# Fitting a nanobody to the loops and helices of ClpP

A serine in one of the target's loops met the starting nanobody in two ways: a glutamate hydrogen-bonded to both its backbone and its side chain, while a tryptophan leaned against it. The target was the ATP-dependent Clp protease proteolytic subunit, or ClpP, and the site extended from this loop across other loops and helices.

The target sequence: MTTNTISIPYVLERSSEGERSYDLASRMMQDRIIMIDHQFDEAMAHVVKMQLMYLDARSNNPISIYISSPGGSVHDGLGIRDVIGNCRSPIKTIVMGYAASMGCYLQSVCGTSGQRLAGQNAYIMAHQVSSGTKGLVTDQEIALNHTKSLNKLLTSQIAAAVGVTHEQFLFDCDRDLWLNAEEALNYGELGFIDGILVGERNDKGQYKVKRRGGSFDWV

The starting nanobody: EVQLVESGGGLVQPGGSLRLSCAASRFLSDSFKLYWVRQAPGKGLEWVSEINLLNGFTKYPDSVKGRFTISRDNAKNTLYLQMNSLRPEDTAVYYCAAIDLPTLSESGVYGKYYRGQGTLVTVSS

In silico complex, binder last:
Amino acid sequence: MTTNTISIPYVLERSSEGERSYDLASRMMQDRIIMIDHQFDEAMAHVVKMQLMYLDARSNNPISIYISSPGGSVHDGLGIRDVIGNCRSPIKTIVMGYAASMGCYLQSVCGTSGQRLAGQNAYIMAHQVSSGTKGLVTDQEIALNHTKSLNKLLTSQIAAAVGVTHEQFLFDCDRDLWLNAEEALNYGELGFIDGILVGERNDKGQYKVKRRGGSFDWV
Amino acid sequence: EVQLVESGGGLVQPGGSLRLSCAASRFLSDSFKLYWVRQAPGKGLEWVSEINLLNGFTKYPDSVKGRFTISRDNAKNTLYLQMNSLRPEDTAVYYCAAIDLPTLSESGVYGKYYRGQGTLVTVSS
Repeated sequence: MTTNTISIPYVLERSSEGERSYDLASRMMQDRIIMIDHQFDEAMAHVVKMQLMYLDARSNNPISIYISSPGGSVHDGLGIRDVIGNCRSPIKTIVMGYAASMGCYLQSVCGTSGQRLAGQNAYIMAHQVSSGTKGLVTDQEIALNHTKSLNKLLTSQIAAAVGVTHEQFLFDCDRDLWLNAEEALNYGELGFIDGILVGERNDKGQYKVKRRGGSFDWV
Repeated sequence: EVQLVESGGGLVQPGGSLRLSCAASRFLSDSFKLYWVRQAPGKGLEWVSEINLLNGFTKYPDSVKGRFTISRDNAKNTLYLQMNSLRPEDTAVYYCAAIDLPTLSESGVYGKYYRGQGTLVTVSS
């Protein structure tokens, strides 16, 4: 069996104390950047939670979470949400690619107000929780009731975060709801995102952001 | 239904201070996220502070960090924004806002977003 593996490149940095070699992901952590570019599972959530706790303990400067994800495990996503809720640092959630399912949840619910951002070509996809069950009938009923509770929780939280009624959100996402960046910005009273990155940087390294209503600022 | 009413805006000189108040029509539980946004003439809404009522943590963008402080008086059911070292670019209409993020234990409750009518702050000599 052949597997294809992409190695994370190393970078070399010089300082007054000599040269240091970092894998690129570790170097990006020094800039308070976390990448979520895989499906949600236990391993991804484990690493992301540790990264968040580590960064938040060292300073209260913003943490940037870049998202390109199909979603995945609801419970692993909720674990990340709880860790974010205990952070003192503002959390920028930035979709580069797409954020579907639990990725959409993380993007829209977990980002600090005003800091839920996306690239110009990004997509957001919202849908209701799905699952399958097997086993004894009683076990299937327990699993279904849990899924219903999770669906109610997640859809209620997303509806609040984007500024629509729960009923309206359920109607809109009865089937998969795909939104481009502009549609996501303008959905409901608040949007799935607060701004679209337009690619210009200022002297402080901040990116120019297009806001709802067409104004611009820097993040 | 929640109604939010801002007050405390006015004209102030650069370097001055103001304290904005936001009175809520009823008690807001710890499931609410409260924040201040502002809108300068001809610009969009800009977030300026957030408070998490569950743990009391506050957050600020770099543009106001160190100058603005959000706080809440539980006894008066009132949210505050203390603004120090004001600059002409802080001139805006300031709104308080609330998002109710329900939990599993709040069966049948739907999330809602609320925003007040705003209070004008003008910073000029």

Every structure and every verdict on binding here came from computation rather than experiment. Each round made one change to the best design so far. Residues are numbered sequentially along each chain, not by an antibody scheme.

## The serine loop

Round 1 tried E50Q in the nanobody's CDR2, replacing the glutamate that held the backbone and side chain of target S113. The variant was expected to be a weaker binder than the start, and it could not be placed reliably on the target. A carboxylate can accept hydrogen bonds at both oxygens, so turning one into an amide donor may have broken the paired grip. E50 stayed.

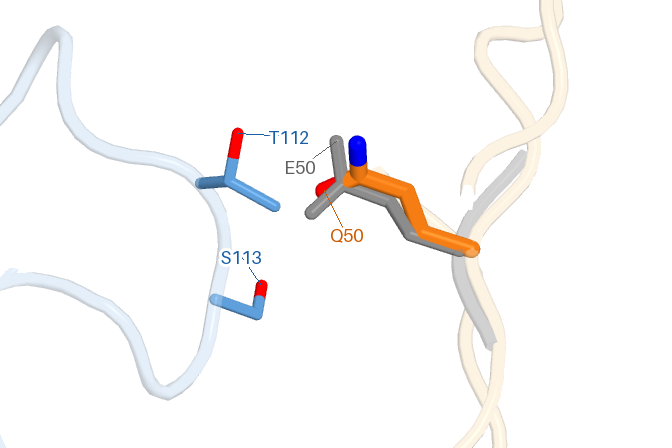
E50Q, laid onto the earlier design's pose, with the old side chain gray, the new one orange and target T112 and S113 blue. Dashes in these pictures mark polar contacts in a single prediction; a bond that most other predictions lack is treated as absent in the text.

## CDR3 along the helices

Round 2 moved to CDR3 with L101I, where the leucine grazed target R81, Q157 and A160. A weaker binder was predicted, and the change was dropped. No dependable binding geometry emerged. Isoleucine branches closer to the backbone than leucine does, which may have suited this spot poorly.

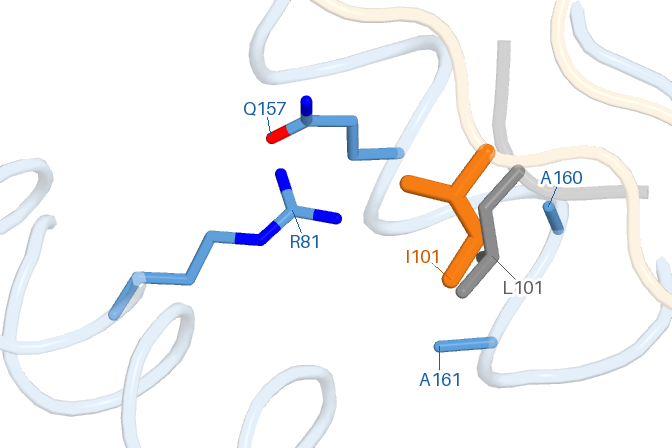
L101I beside target R81, Q157, A160 and A161.

In round 3, S107K replaced a CDR3 serine that had no consistent contact with the target. Predicted binding was about the same, so the serine remained. The lysine found no lasting partner either, suggesting that it faced solvent. Elsewhere, nanobody E46 came near the similarly charged target D217.

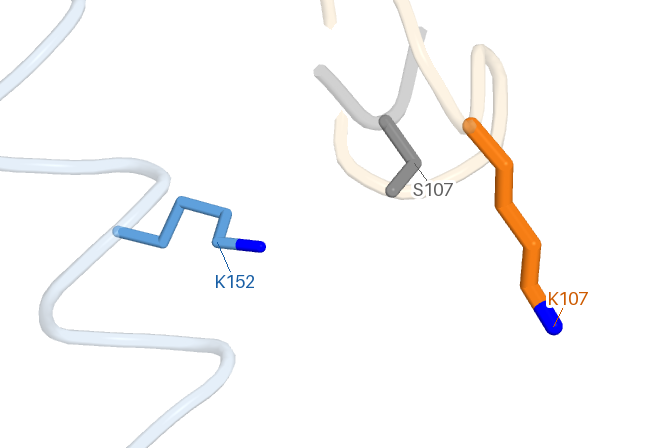
S107K with target K152.

Round 4 tested P102G, at a CDR3 proline that brushed target L153, S156 and Q157. This design was expected to be a weaker binder and was set aside. Its position on the target was uncertain. Proline restricts the backbone while glycine frees it, so the loop may have lost a useful shape.

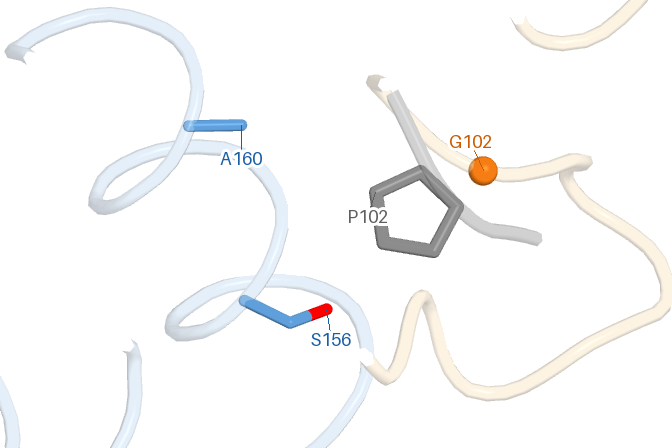
P102G near target S156 and A160.

Next door, round 5 made T103V, where the threonine had only a glancing contact with target L153. The prediction was for a weaker binder, and T103 was retained. With no trustworthy model of the complex, contacts could not explain why. Valine is similar in size, so the missing hydroxyl may have mattered to the loop's shape or hydration.

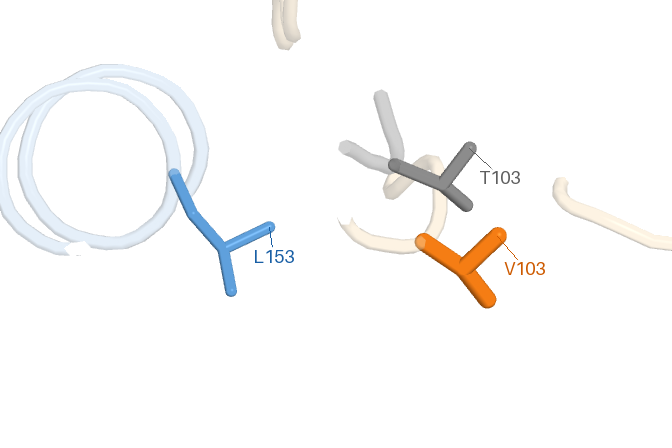
T103V next to target L153.

## CDR2 and the target backbone

Round 6 introduced N55L, at a CDR2 asparagine that hydrogen-bonded to the backbone of target G85. The leucine version was expected to be a weaker binder, leaving the start as the best design so far. It settled into no clear pose, plausibly because a leucine side chain cannot make that hydrogen bond.

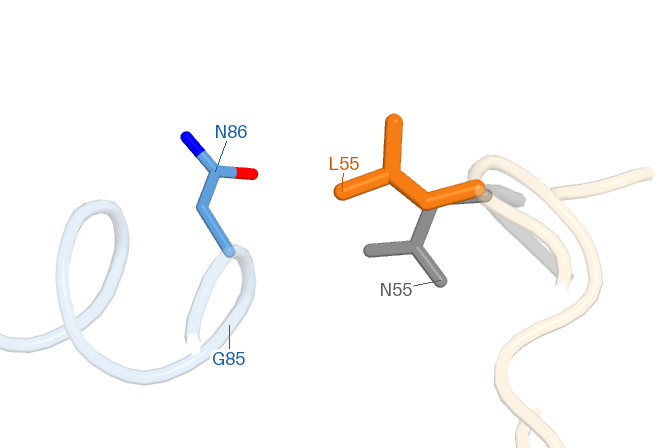
N55L alongside target G85 and N86.

## CDR3 and CDR1 across the site

Round 7 made D100F, exchanging a CDR3 aspartate in faint contact with target A160 for an aromatic ring. The result was expected to be a much stronger binder and became the best design so far. The phenylalanine still only skimmed A160, although nanobody P102 now rested against target L153. These contacts did not account for so large a gain. Removing the charge, or settling the loop's shape, may have helped.

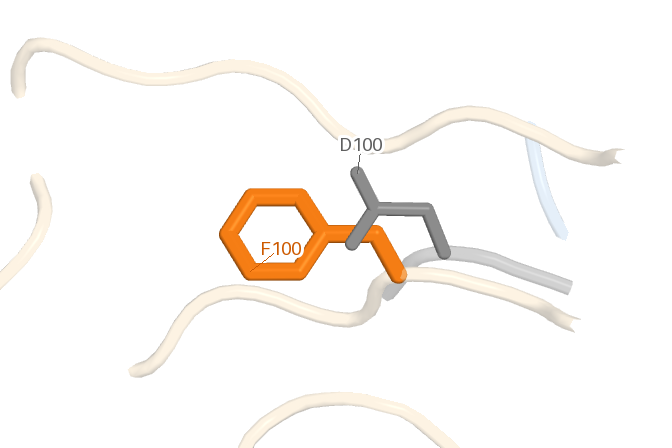
D100F, with no target residue close enough to be drawn.

With F100 in place, round 8 tried K33S in CDR1, where the lysine lightly touched target V109, G111 and S113. A much weaker binder was predicted, so K33 stayed. The variant had no reliable placement. Serine may have been too short to reach the target loop, and the lost positive charge could also have mattered.

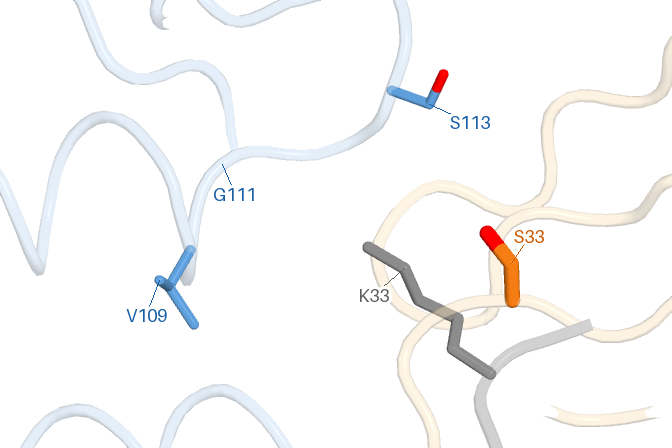
K33S facing target V109, G111 and S113.

## Around the target histidine

Round 9 tested Y110D, at a CDR3 tyrosine that lay against target K152, S156 and H166. This variant was expected to be a stronger binder, and D110 was carried forward with F100. The aspartate kept contact with H166 and added a hydrogen bond to it. That bond probably helped outweigh the packing lost here and elsewhere, including nanobody W47 against target G114 and nanobody P102 against target L153.

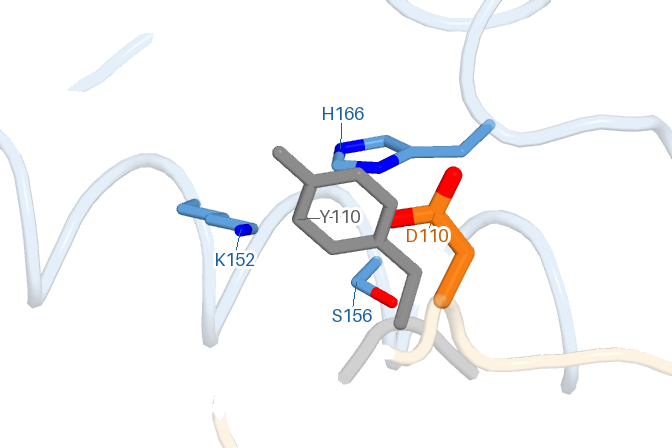
Y110D among target K152, S156 and H166.

## Packing surfaces of CDR2 and CDR3

In round 10, F57Q replaced a CDR2 ring that covered target N86, C87 and R88. The design was expected to be a weaker binder and was not kept. Of those partners, glutamine retained only R88, while nanobody K59 picked up target T112. A flexible amide probably covered this stretch less well than a broad, flat ring.

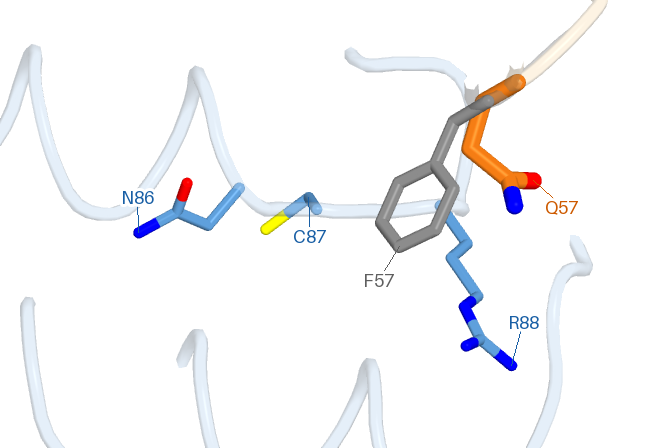
F57Q by target N86, C87 and R88.

Round 11 made L101V in CDR3, where the leucine by now nestled against target V109 and Q157. The prediction was for a much weaker binder, so leucine remained. Valine kept Q157 but lost V109, presumably for lack of reach. Together with L101I, this suggested that the position needed leucine's shape and disfavored branching next to the backbone.

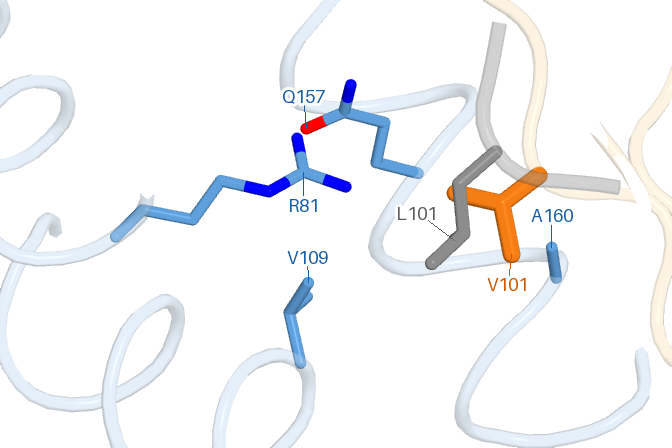
L101V with target R81, V109, Q157 and A160.

Round 12 tried K59W in CDR2. The lysine had touched target S89 and P90 and hydrogen-bonded to the S89 backbone. The tryptophan design was expected to be a stronger binder and became the best design so far. Its ring spanned target P90, T112 and Q115, and this broader packing likely repaid the lost bond.

The nanobody framework adjusted too. Its W47 traded target T112 and Q115 for G114, D194 and R211, and its G44 lost a backbone hydrogen bond to target S215.

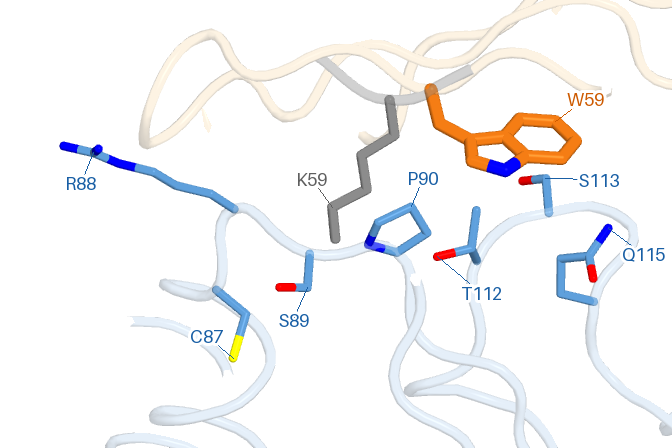
K59W amid target residues including S89, P90, T112 and Q115.

## The flanks of CDR3

Round 13 tested S107A, at a serine whose backbone now hydrogen-bonded to target K152. The variant was expected to bind about equally well, and S107 stayed. Alanine made the same bond. As with the earlier lysine, the identity of the side chain seemed to matter little.

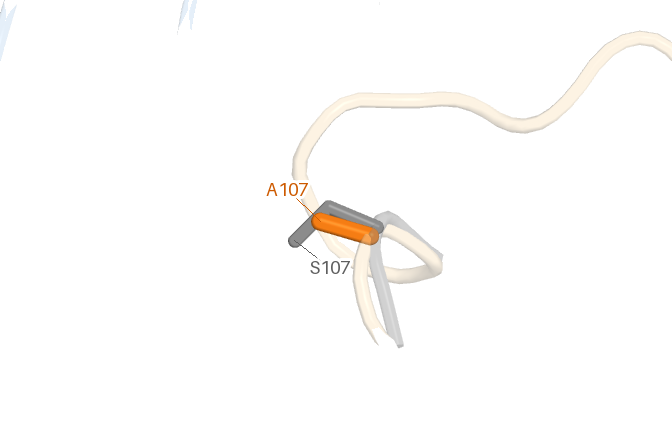
S107A, with no target residue near enough to be shown.

Round 14 made I99F, where the isoleucine sat against target A160 and L190. A much weaker binder was expected, and the change was discarded. The ring touched target A160 and A161 but left L190. Nanobody Y35 also lost target S113, nanobody W47 lost target R211, and nanobody N52 lost its bond to the target C87 backbone. Such scattered losses suggested that the bulkier ring had shifted the whole nanobody.

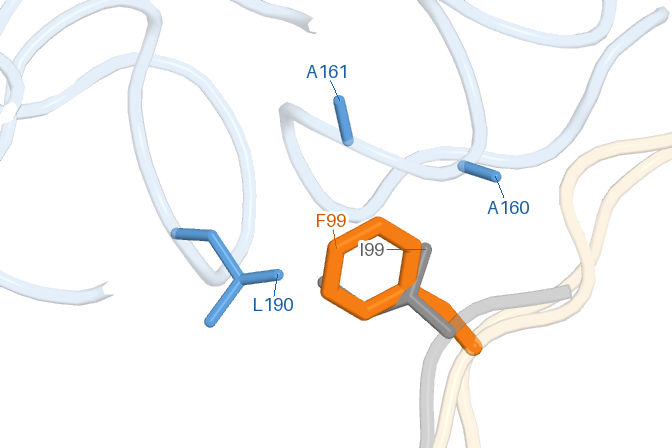
I99F near target A160, A161 and L190.

## The whole interface

The best design overall carried K59W, D100F and Y110D, and was expected to be a much stronger binder than the start, with a confidently modelled interface.

Its sequence: EVQLVESGGGLVQPGGSLRLSCAASRFLSDSFKLYWVRQAPGKGLEWVSEINLLNGFTWYPDSVKGRFTISRDNAKNTLYLQMNSLRPEDTAVYYCAAIFLPTLSESGVDGKYYRGQGTLVTVSS

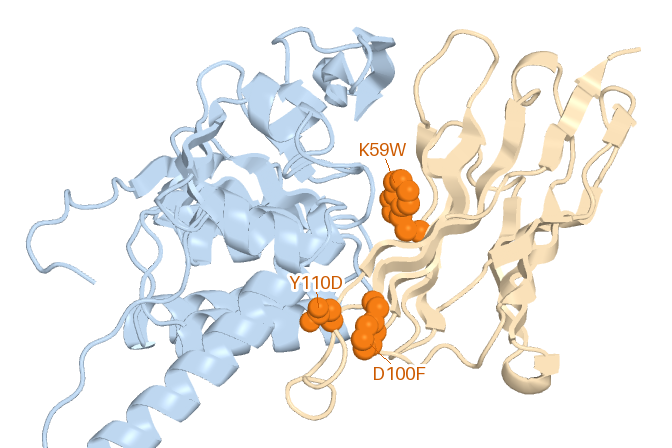
The final complex, with the target pale blue, the nanobody pale orange and the side chains that differ from the start as orange spheres.

## What this target wants from a binder

On the loop side of the site, the predictions favored aromatic packing around polar contacts to the target backbone. Nanobody W47, F57 and W59 supplied the rings, with W59 covering target P90, T112 and Q115. Nanobody E50 held target S113, nanobody K33 reached the backbone of target G111, and nanobody N52 and N55 bonded to the backbone along target G85 to C87.

On the helical side, they favored closely fitted aliphatic residues: nanobody I99 against target A160 and L190, and nanobody L101 against target V109 and Q157. They also preferred aspartate at nanobody position 110, bonding to target H166, and phenylalanine over aspartate at nanobody position 100, despite its scant contact.

Nanobody position 107 tolerated both substitutions tried, but light contact was no guarantee of freedom elsewhere in the binder. The predictions argued against shortening K33, loosening P102 or removing the T103 hydroxyl. They likewise disfavored an amide at 50 or 57, leucine at 55, a bulky ring at 99, and branching next to the backbone at 101.